# Nanobody substitutions against an IPExxxVDY family protein

The target is an IPExxxVDY family protein from a Bacteroidales bacterium.

Target sequence: MAKKISLKLGYESPFTVFSVFTSEKEYRLAWLINQQLGIELKRIADYSHYFSESQSGYFPIYRHHYKQYRMQMFLLGNKGEEGPIVNSSPVPDFLILFWNRSGLFDLKQFQKDVKKIQQVQTLVELNQKTLAKHEDFFYGLEYFLTEQKVI

Starting nanobody, numbered sequentially along the chain: QVQLQESGGGLVQAGGSLRLSCAASGRLYLFYIFGWFRQAPGKEREFVAAIRRVGGKTYDADSVKGRFAISRDNAKNTVYLQMNSLKPEDTAVYYCAAFRPGSGHRGEYDAAYWGQGTQVTVSS

This is the structural model for those sequences.
């Protein structure tokens, strides 16, 4: 009978995450963001999210590769029949996630540009407390993205 | 539901180098941290190094800092331990482990799966 071994490493998230509030559908929001930012969010295989070992759902996800920064941007649907991925108050309609975000990327300008889209009601960066609550999701997402070979 | 297989152990002279590999398979998405531990005869298993799957941040025990480096290749689902400037005191069975969040998830991670171990022997 082996003793329990644990590591106390604290919370860490490599994603920078924004909640997005809109009445638009995913394909329309992706198009609007592409026009406003001059980028190419493209749909990839649906993200399969596990709420538990026996309960999962599929969520639309779009990807843009910022080659000059060697970082990835994703637009992910947050709401599905089995419930939301991020269950904050209020519940976001979509998430925008940056993986491997470069310090050279002007995050304030990004927010300013997205907020110019009239159909985007609110764009809010998730704080560390909220990220910590959803650490299972972020690890699952990175695993999925690695399997899709987009990171 | 996860299998871990270590390789790369063996006999090496003091001052020499070895690279250990840990090939992981199965349902890896539940595991956030991979780590190396070692157990010398008559001693308890001790922490050597760990790496996060997301972001790749590493952690080293003080006794190996500057000499050992943990790394990963997510495409191959493999974790490595580069061991340089080996000393007889590094002689041990080296184990790879996969960690999941502990109960309550307060930044603590529990070892859930272990490999079978690989022997490293450093002769003086």

All structures and binding effects here are model predictions, not experimental findings.

1. Introducing A50I and F99M into the binder lowers its predicted affinity relative to the reference, the best design so far, which here is the starting nanobody. A50I adds branched bulk in CDR2, and F99M trades a CDR3 ring for a flexible chain. Neither design has a reliable pose, so contacts cannot explain the loss.

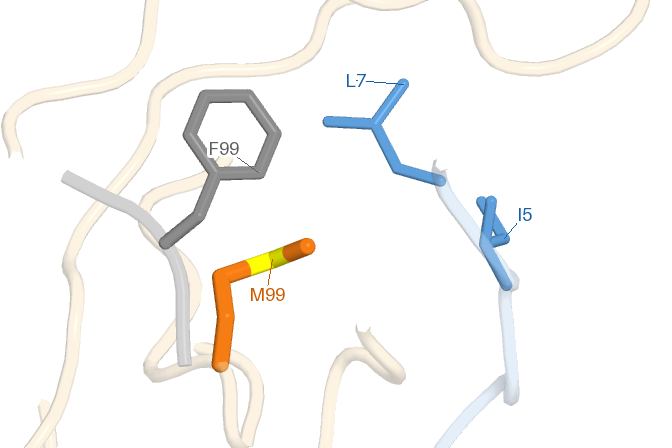
F99M near target I5 and L7, with the old side chain gray, the new one orange and target residues blue. Each close-up shows one of several predicted models, with close polar atoms joined by dashes; the description keeps to bonds found in a majority of the models.

2. One would expect the I33W, R52Y, D110V mutant to bind more weakly than the reference. It puts large aromatic groups in CDR1 and CDR2 and removes a charge from both CDR2 and CDR3. Its placement on the target is also uncertain, leaving the cause open.

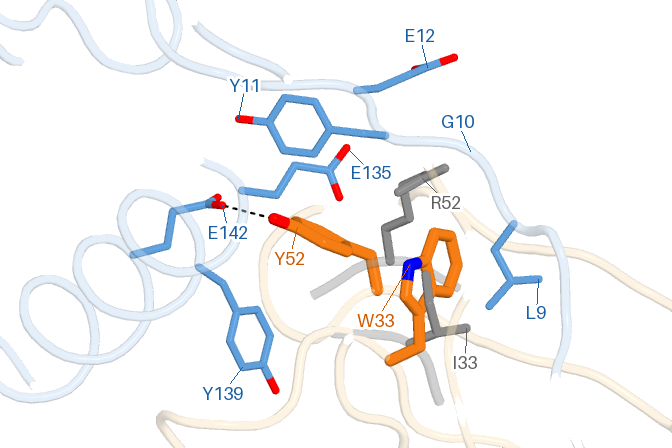
R52Y and I33W with target L9, G10, E135 and Y139.

3. The L30G, F31I, H105G mutant is a stronger predicted binder and becomes the reference. The complex now has a defined pose, yet none of the new residues touches the target consistently. Less bulk in CDR1 and CDR3 may let the loops settle differently, but contacts do not explain the gain.

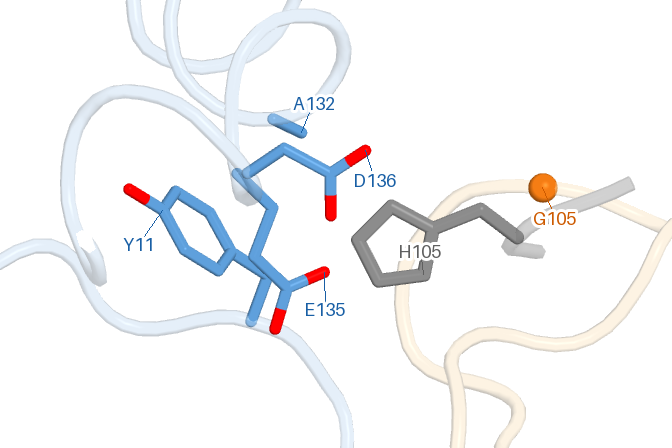
H105G with target Y11, A132, E135 and D136.

4. For G30L, R52F and A111V, predicted affinity is diminished versus the reference. In the reference, binder R52 hydrogen-bonds to the target G10 backbone and forms a salt bridge with target E135; phenylalanine can do neither. Binder A111 lies against target I5, while G30 has no regular partner. The mutant lacks a dependable pose, and no single substitution can be blamed.

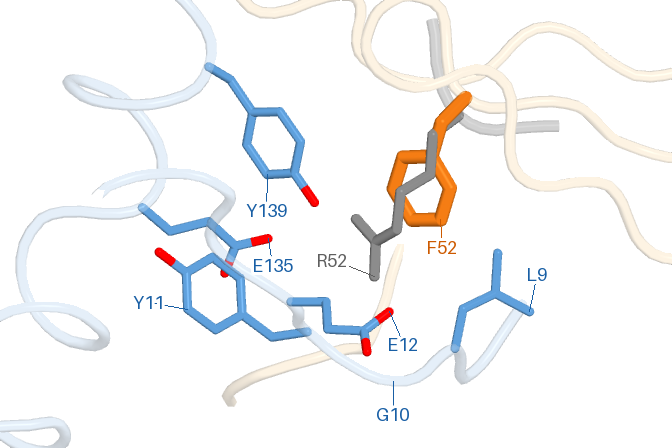
R52F with target L9, G10 and E135.

5. The prediction for R52S with Y109L puts affinity far down. In the reference, binder Y109 pairs with the target L7 backbone, rests against target L9 and E135, and hydrogen-bonds to the latter. Leucine lacks the ring and hydroxyl, and serine lacks the reach and charge of R52. Losing both polar links to E135 is a plausible cause, though the mutant's pose is unresolved.

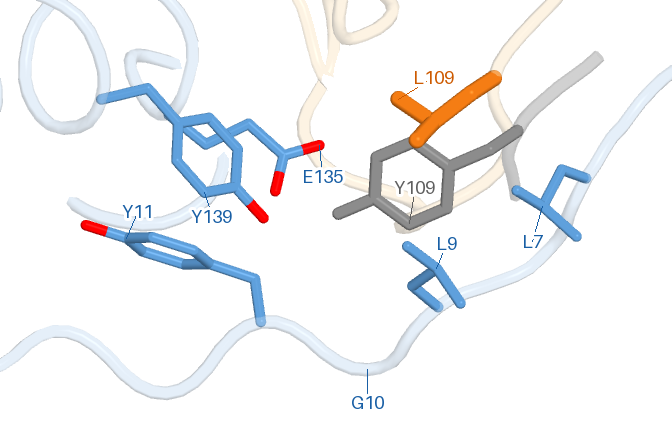
Y109L with target L7, L9 and E135.

6. As a result of I33K, R52K and G107A, computed affinity decreases sharply, and no trustworthy pose remains. Binder I33 touches target L9 in the reference, a nonpolar setting that probably suits lysine poorly. R52K keeps the charge but loses arginine's hydrogen-bonding geometry. G107A adds a methyl group where CDR3 bonds to the backbone of target L9 and G10.

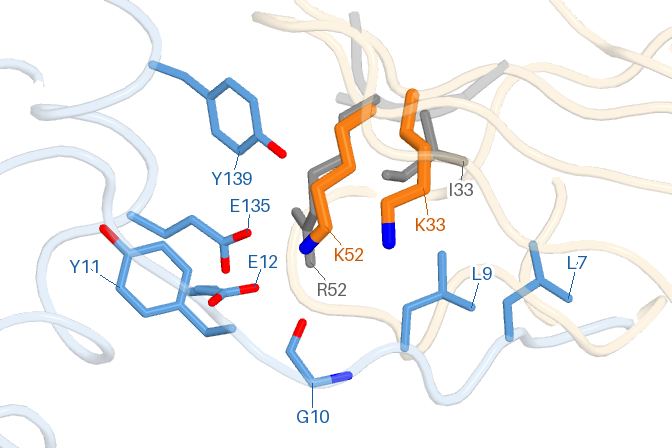
R52K and I33K laid onto the reference pose, with target L9, G10 and E135.

7. Introducing R52K, G107R and Y109D greatly lowers predicted affinity. The mutant cannot be placed reliably, but the reference geometry suggests problems. Y109D would remove the ring beside target L9 and put a negative charge near target E135, while G107R would add bulk where the two backbones meet.

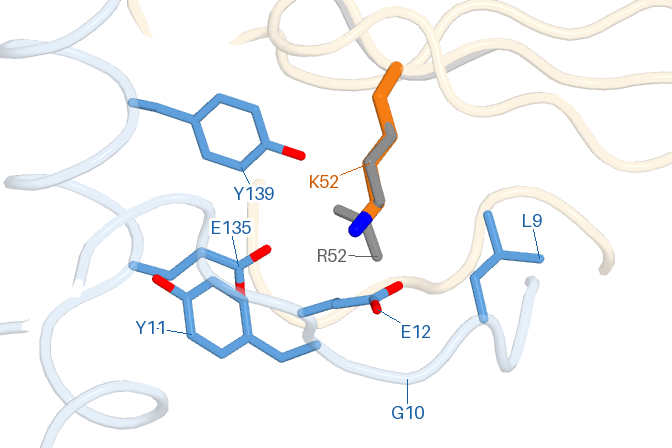
R52K laid onto the reference pose, with target G10, E12 and E135.

8. One would expect the Y29R, Y59P, G107S mutant to bind more weakly than the reference. There, binder Y29 in CDR1 touches target E53, and binder Y59 in CDR2 covers target L9. Proline removes that cover and restricts the backbone, while serine may hinder the backbone pairing at binder position 107. Without a clear mutant pose, these remain inferences.

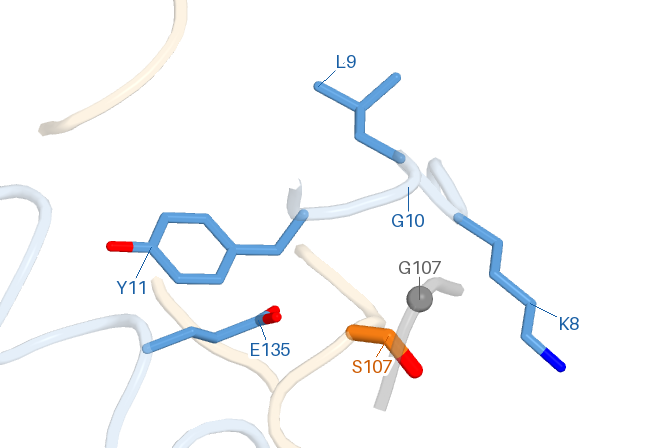
G107S with target K8, L9 and G10.

9. The R27Q, A50M mutant is a much weaker predicted binder than the reference and has no settled pose. Glutamine cannot keep the salt bridge from binder R27 to target E53. Binder A50 only grazes target L7 and L9, but space there may be limited, which would also fit the earlier mutant containing A50I.

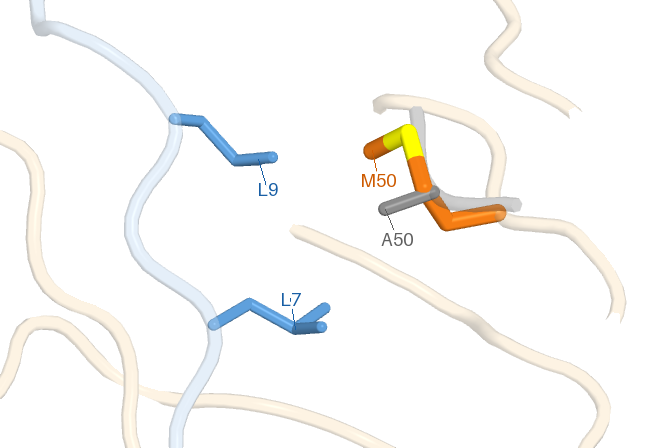
A50M with target L7 and L9.

10. For G107Y with D110L, modelled affinity is diminished. In the reference, binder D110 forms a salt bridge with target K4 and a hydrogen bond with target S6, neither of which a leucine side chain can supply. Tyrosine may also crowd the backbone pairing at target L9 and G10. The mutant's own contacts are uncertain.

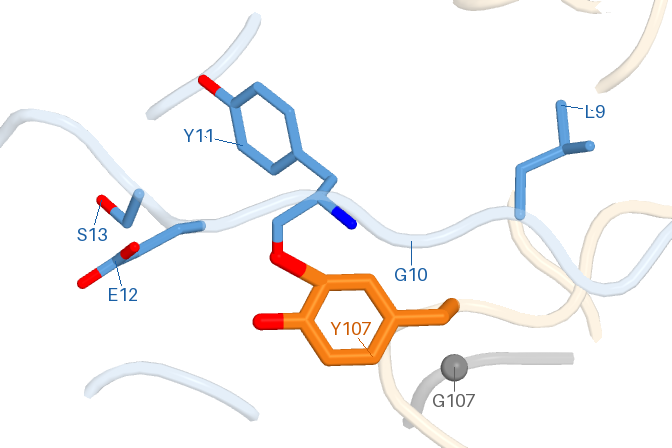
G107Y with target L9, G10, Y11 and E12.

11. With Y29R and R52F, predicted affinity is down. The binder loses the ring beside target E53 and the arginine linking target G10 and E135. Although R29 could in principle pair with target E53, no reliable pose supports that idea.

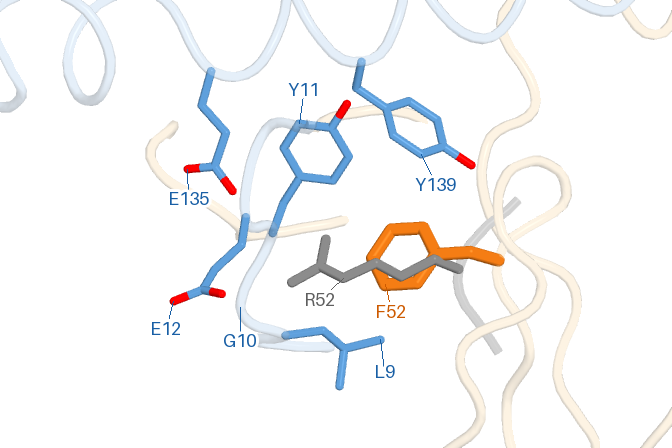
R52F with target G10, E135 and Y139.

12. As a result of I33V, V54G and P101A, predicted affinity increases, and this mutant becomes the reference. Binder V33 keeps the contact with target L9. Binder V54 leans on target Y139 and E142, whereas G54 only brushes E142, Y143 and T146. In CDR3, A101 meets target Y139, replacing proline's faint contact with target D136.

Elsewhere, binder R52 gains a salt bridge to target E142, and binder R53 a hydrogen bond to target Y143. Binder Y32 leaves target E135 and D136, and binder R45 leaves target I5. The smaller side chains may let their neighbors approach the target helix, though their individual shares are unknown.

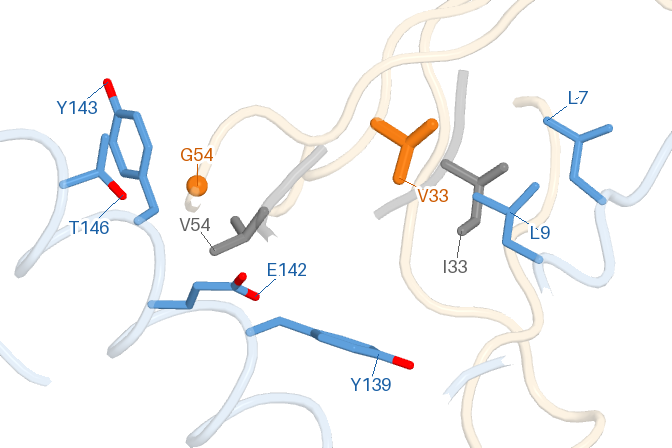
V54G and I33V with target L9, Y139, E142 and Y143.

13. Introducing G55N and A111V greatly raises predicted affinity, and both are carried into the new reference. The backbone of binder G55 bonds to target T146; N55 instead lies against target P14 and hydrogen-bonds to the backbone of S13 and P14. Binder V111 keeps alanine's backbone bond and contact with target I5 while offering more nonpolar surface.

The pose shifts: binder Y29 moves from target S52 and E53 to K149 and I151, and binder Y32 from target Y139 to E142. Asparagine's amide plausibly helps anchor CDR2 on the target loop, but neither substitution is tested alone.

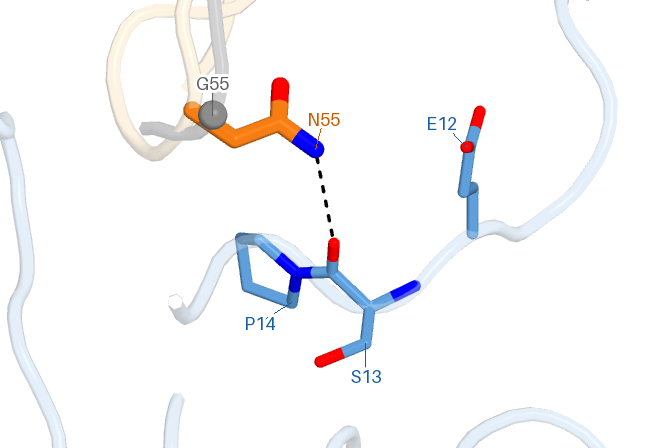
G55N with target E12, S13 and P14, the earlier binder laid onto the new pose.

14. One would expect the Y29F, R52F, R106S mutant to bind far more weakly than the reference. There, binder R106 in CDR3 lies against target Y11 and Y139 and forms salt bridges with target E135 and D136, which a short, neutral serine cannot match. R52F removes the side chain bonded to target G10, and Y29F removes a hydroxyl from the ring beside target K149 and I151. No convincing mutant pose emerges.

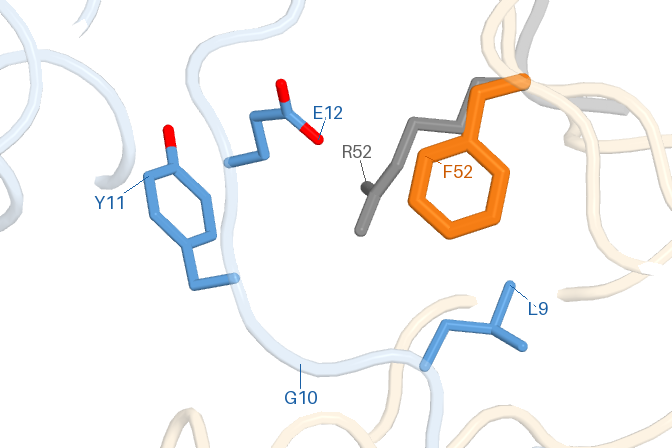
R52F laid onto the reference pose, with target L9, G10, Y11 and E12.

15. The Y29F, F99L, D110E mutant is a far weaker predicted binder than the reference. Binder F99 spans target I5 and L7, but L99 reaches only L7. Binder E110 forms a salt bridge with target K4 but lacks aspartate's hydrogen bond to target S6. In a shifted pose, binder F29 leaves target K149 and I151 and only skims Y143, while other CDR1 residues meet target Y50 and E53. Together, these modest chemical changes seem enough to upset the fit.

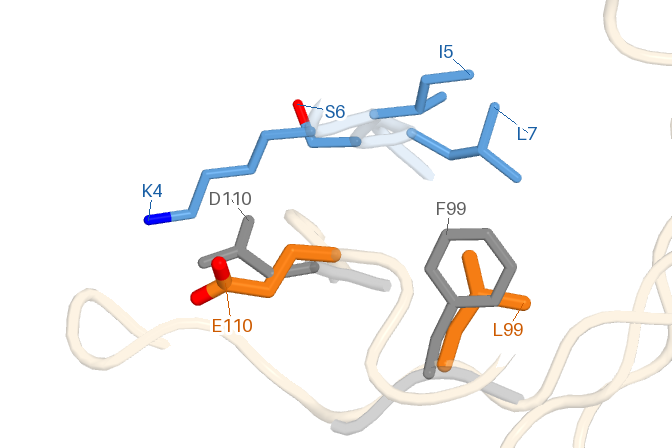
D110E and F99L with target K4, I5, S6 and L7, the reference laid onto the new pose.

16. For R52F with R106S, predicted affinity is greatly diminished, so this pair does not need Y29F to cause a large loss. Binder F52 touches target L9 instead of bonding to G10. Binder S106 makes only glancing contact with target K8, A132 and E135, and the pose shifts. The new nonpolar contact apparently cannot make up for the lost hydrogen bond and salt bridges.

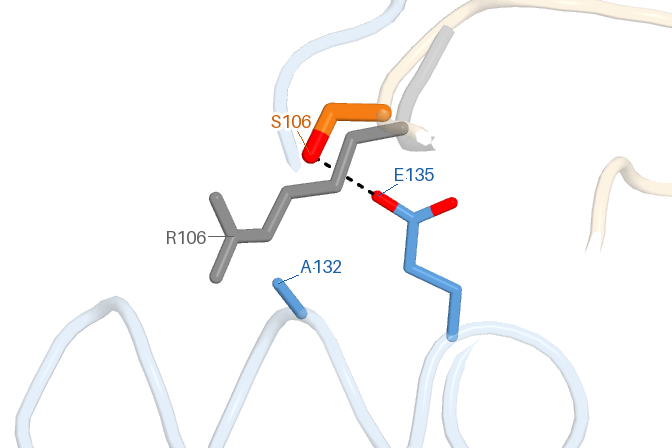
R106S with target A132 and E135, the reference laid onto the new pose.

17. The prediction for Y29I, G54V and R106G puts affinity far down. Binder G106 offers target E135 only a backbone hydrogen bond in place of arginine's salt bridges. Binder G54 bonds to the backbone of target N100 and R101, whereas V54 sits against target E142 and Y143. The pose moves, taking binder position 29 from the target's C-terminus to Y50. Any of these changes could contribute.

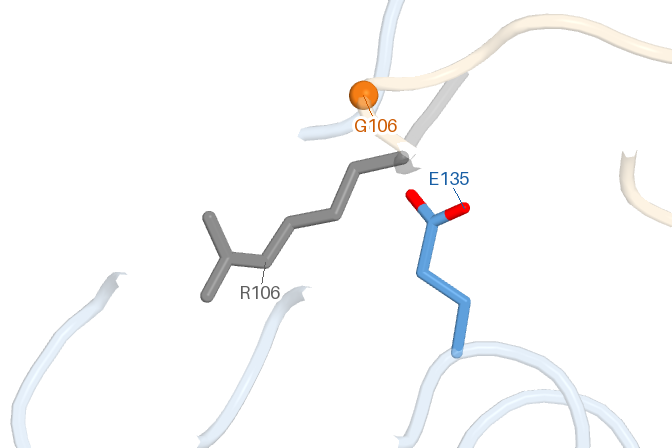
R106G with target E135, the reference laid onto the new pose.

18. As a result of G30Q, Y59I and R106Y, computed affinity decreases steeply, and the pose becomes uncertain. Tyrosine is large but neutral, so it cannot replace the salt bridges to target E135 and D136. G30Q may disturb the backbone bond to target I151, and Y59I removes a ring beside target L9.

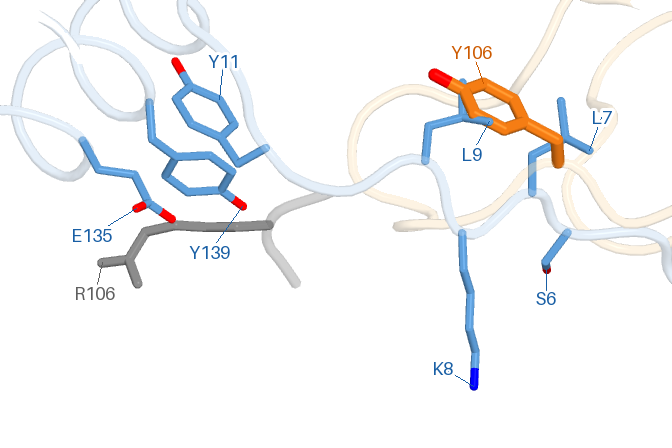
R106Y laid onto the reference pose, with target Y11, E135 and Y139.

The best design overall is mutant 13, predicted to bind far better than the start, with moderate confidence in its modelled interface. It carries L30G, F31I, I33V, V54G, G55N, P101A, H105G and A111V.

Final sequence: QVQLQESGGGLVQAGGSLRLSCAASGRLYGIYVFGWFRQAPGKEREFVAAIRRGNGKTYDADSVKGRFAISRDNAKNTVYLQMNSLKPEDTAVYYCAAFRAGSGGRGEYDVAYWGQGTQVTVSS

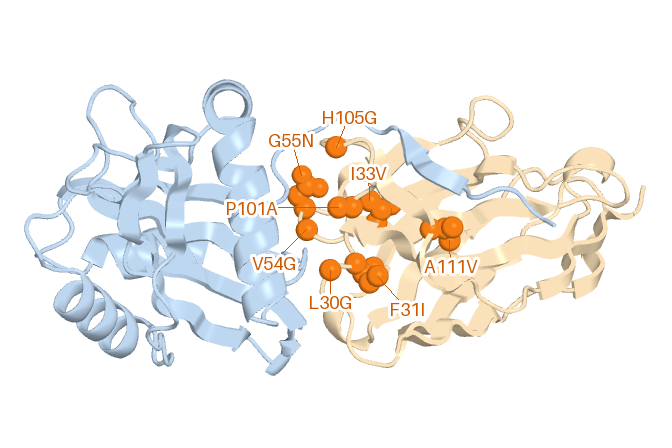
The final complex, with the target pale blue, the binder pale orange and side chains that differ from the start as orange spheres.

The predictions favor a binder whose CDR3 pairs with the target backbone from I5 to G10, here through binder G107, Y109 and V111. Target I5, L7 and L9 take nonpolar or aromatic cover from binder V33, Y59, F99, Y109 and V111, helped by framework F37, F47 and W114.

Around this core, they favor arginine at binder position 106 for target E135 and D136, arginine at 52 for the target G10 backbone, and aspartate at 110 for target K4 and S6. In CDR2, glycine at 54 and asparagine at 55 suit the backbones of the target loops at N100 and P14. In CDR1, Y29 and G30 hold the target's C-terminus, while Y32 meets target E142 and T146.

The predictions argue against replacing binder R52 or R106, giving G107 a side chain, enlarging A50, placing a large or charged residue at 33, or removing the interface's aromatic rings. Every mutant combines substitutions, so each single-position preference is an inference.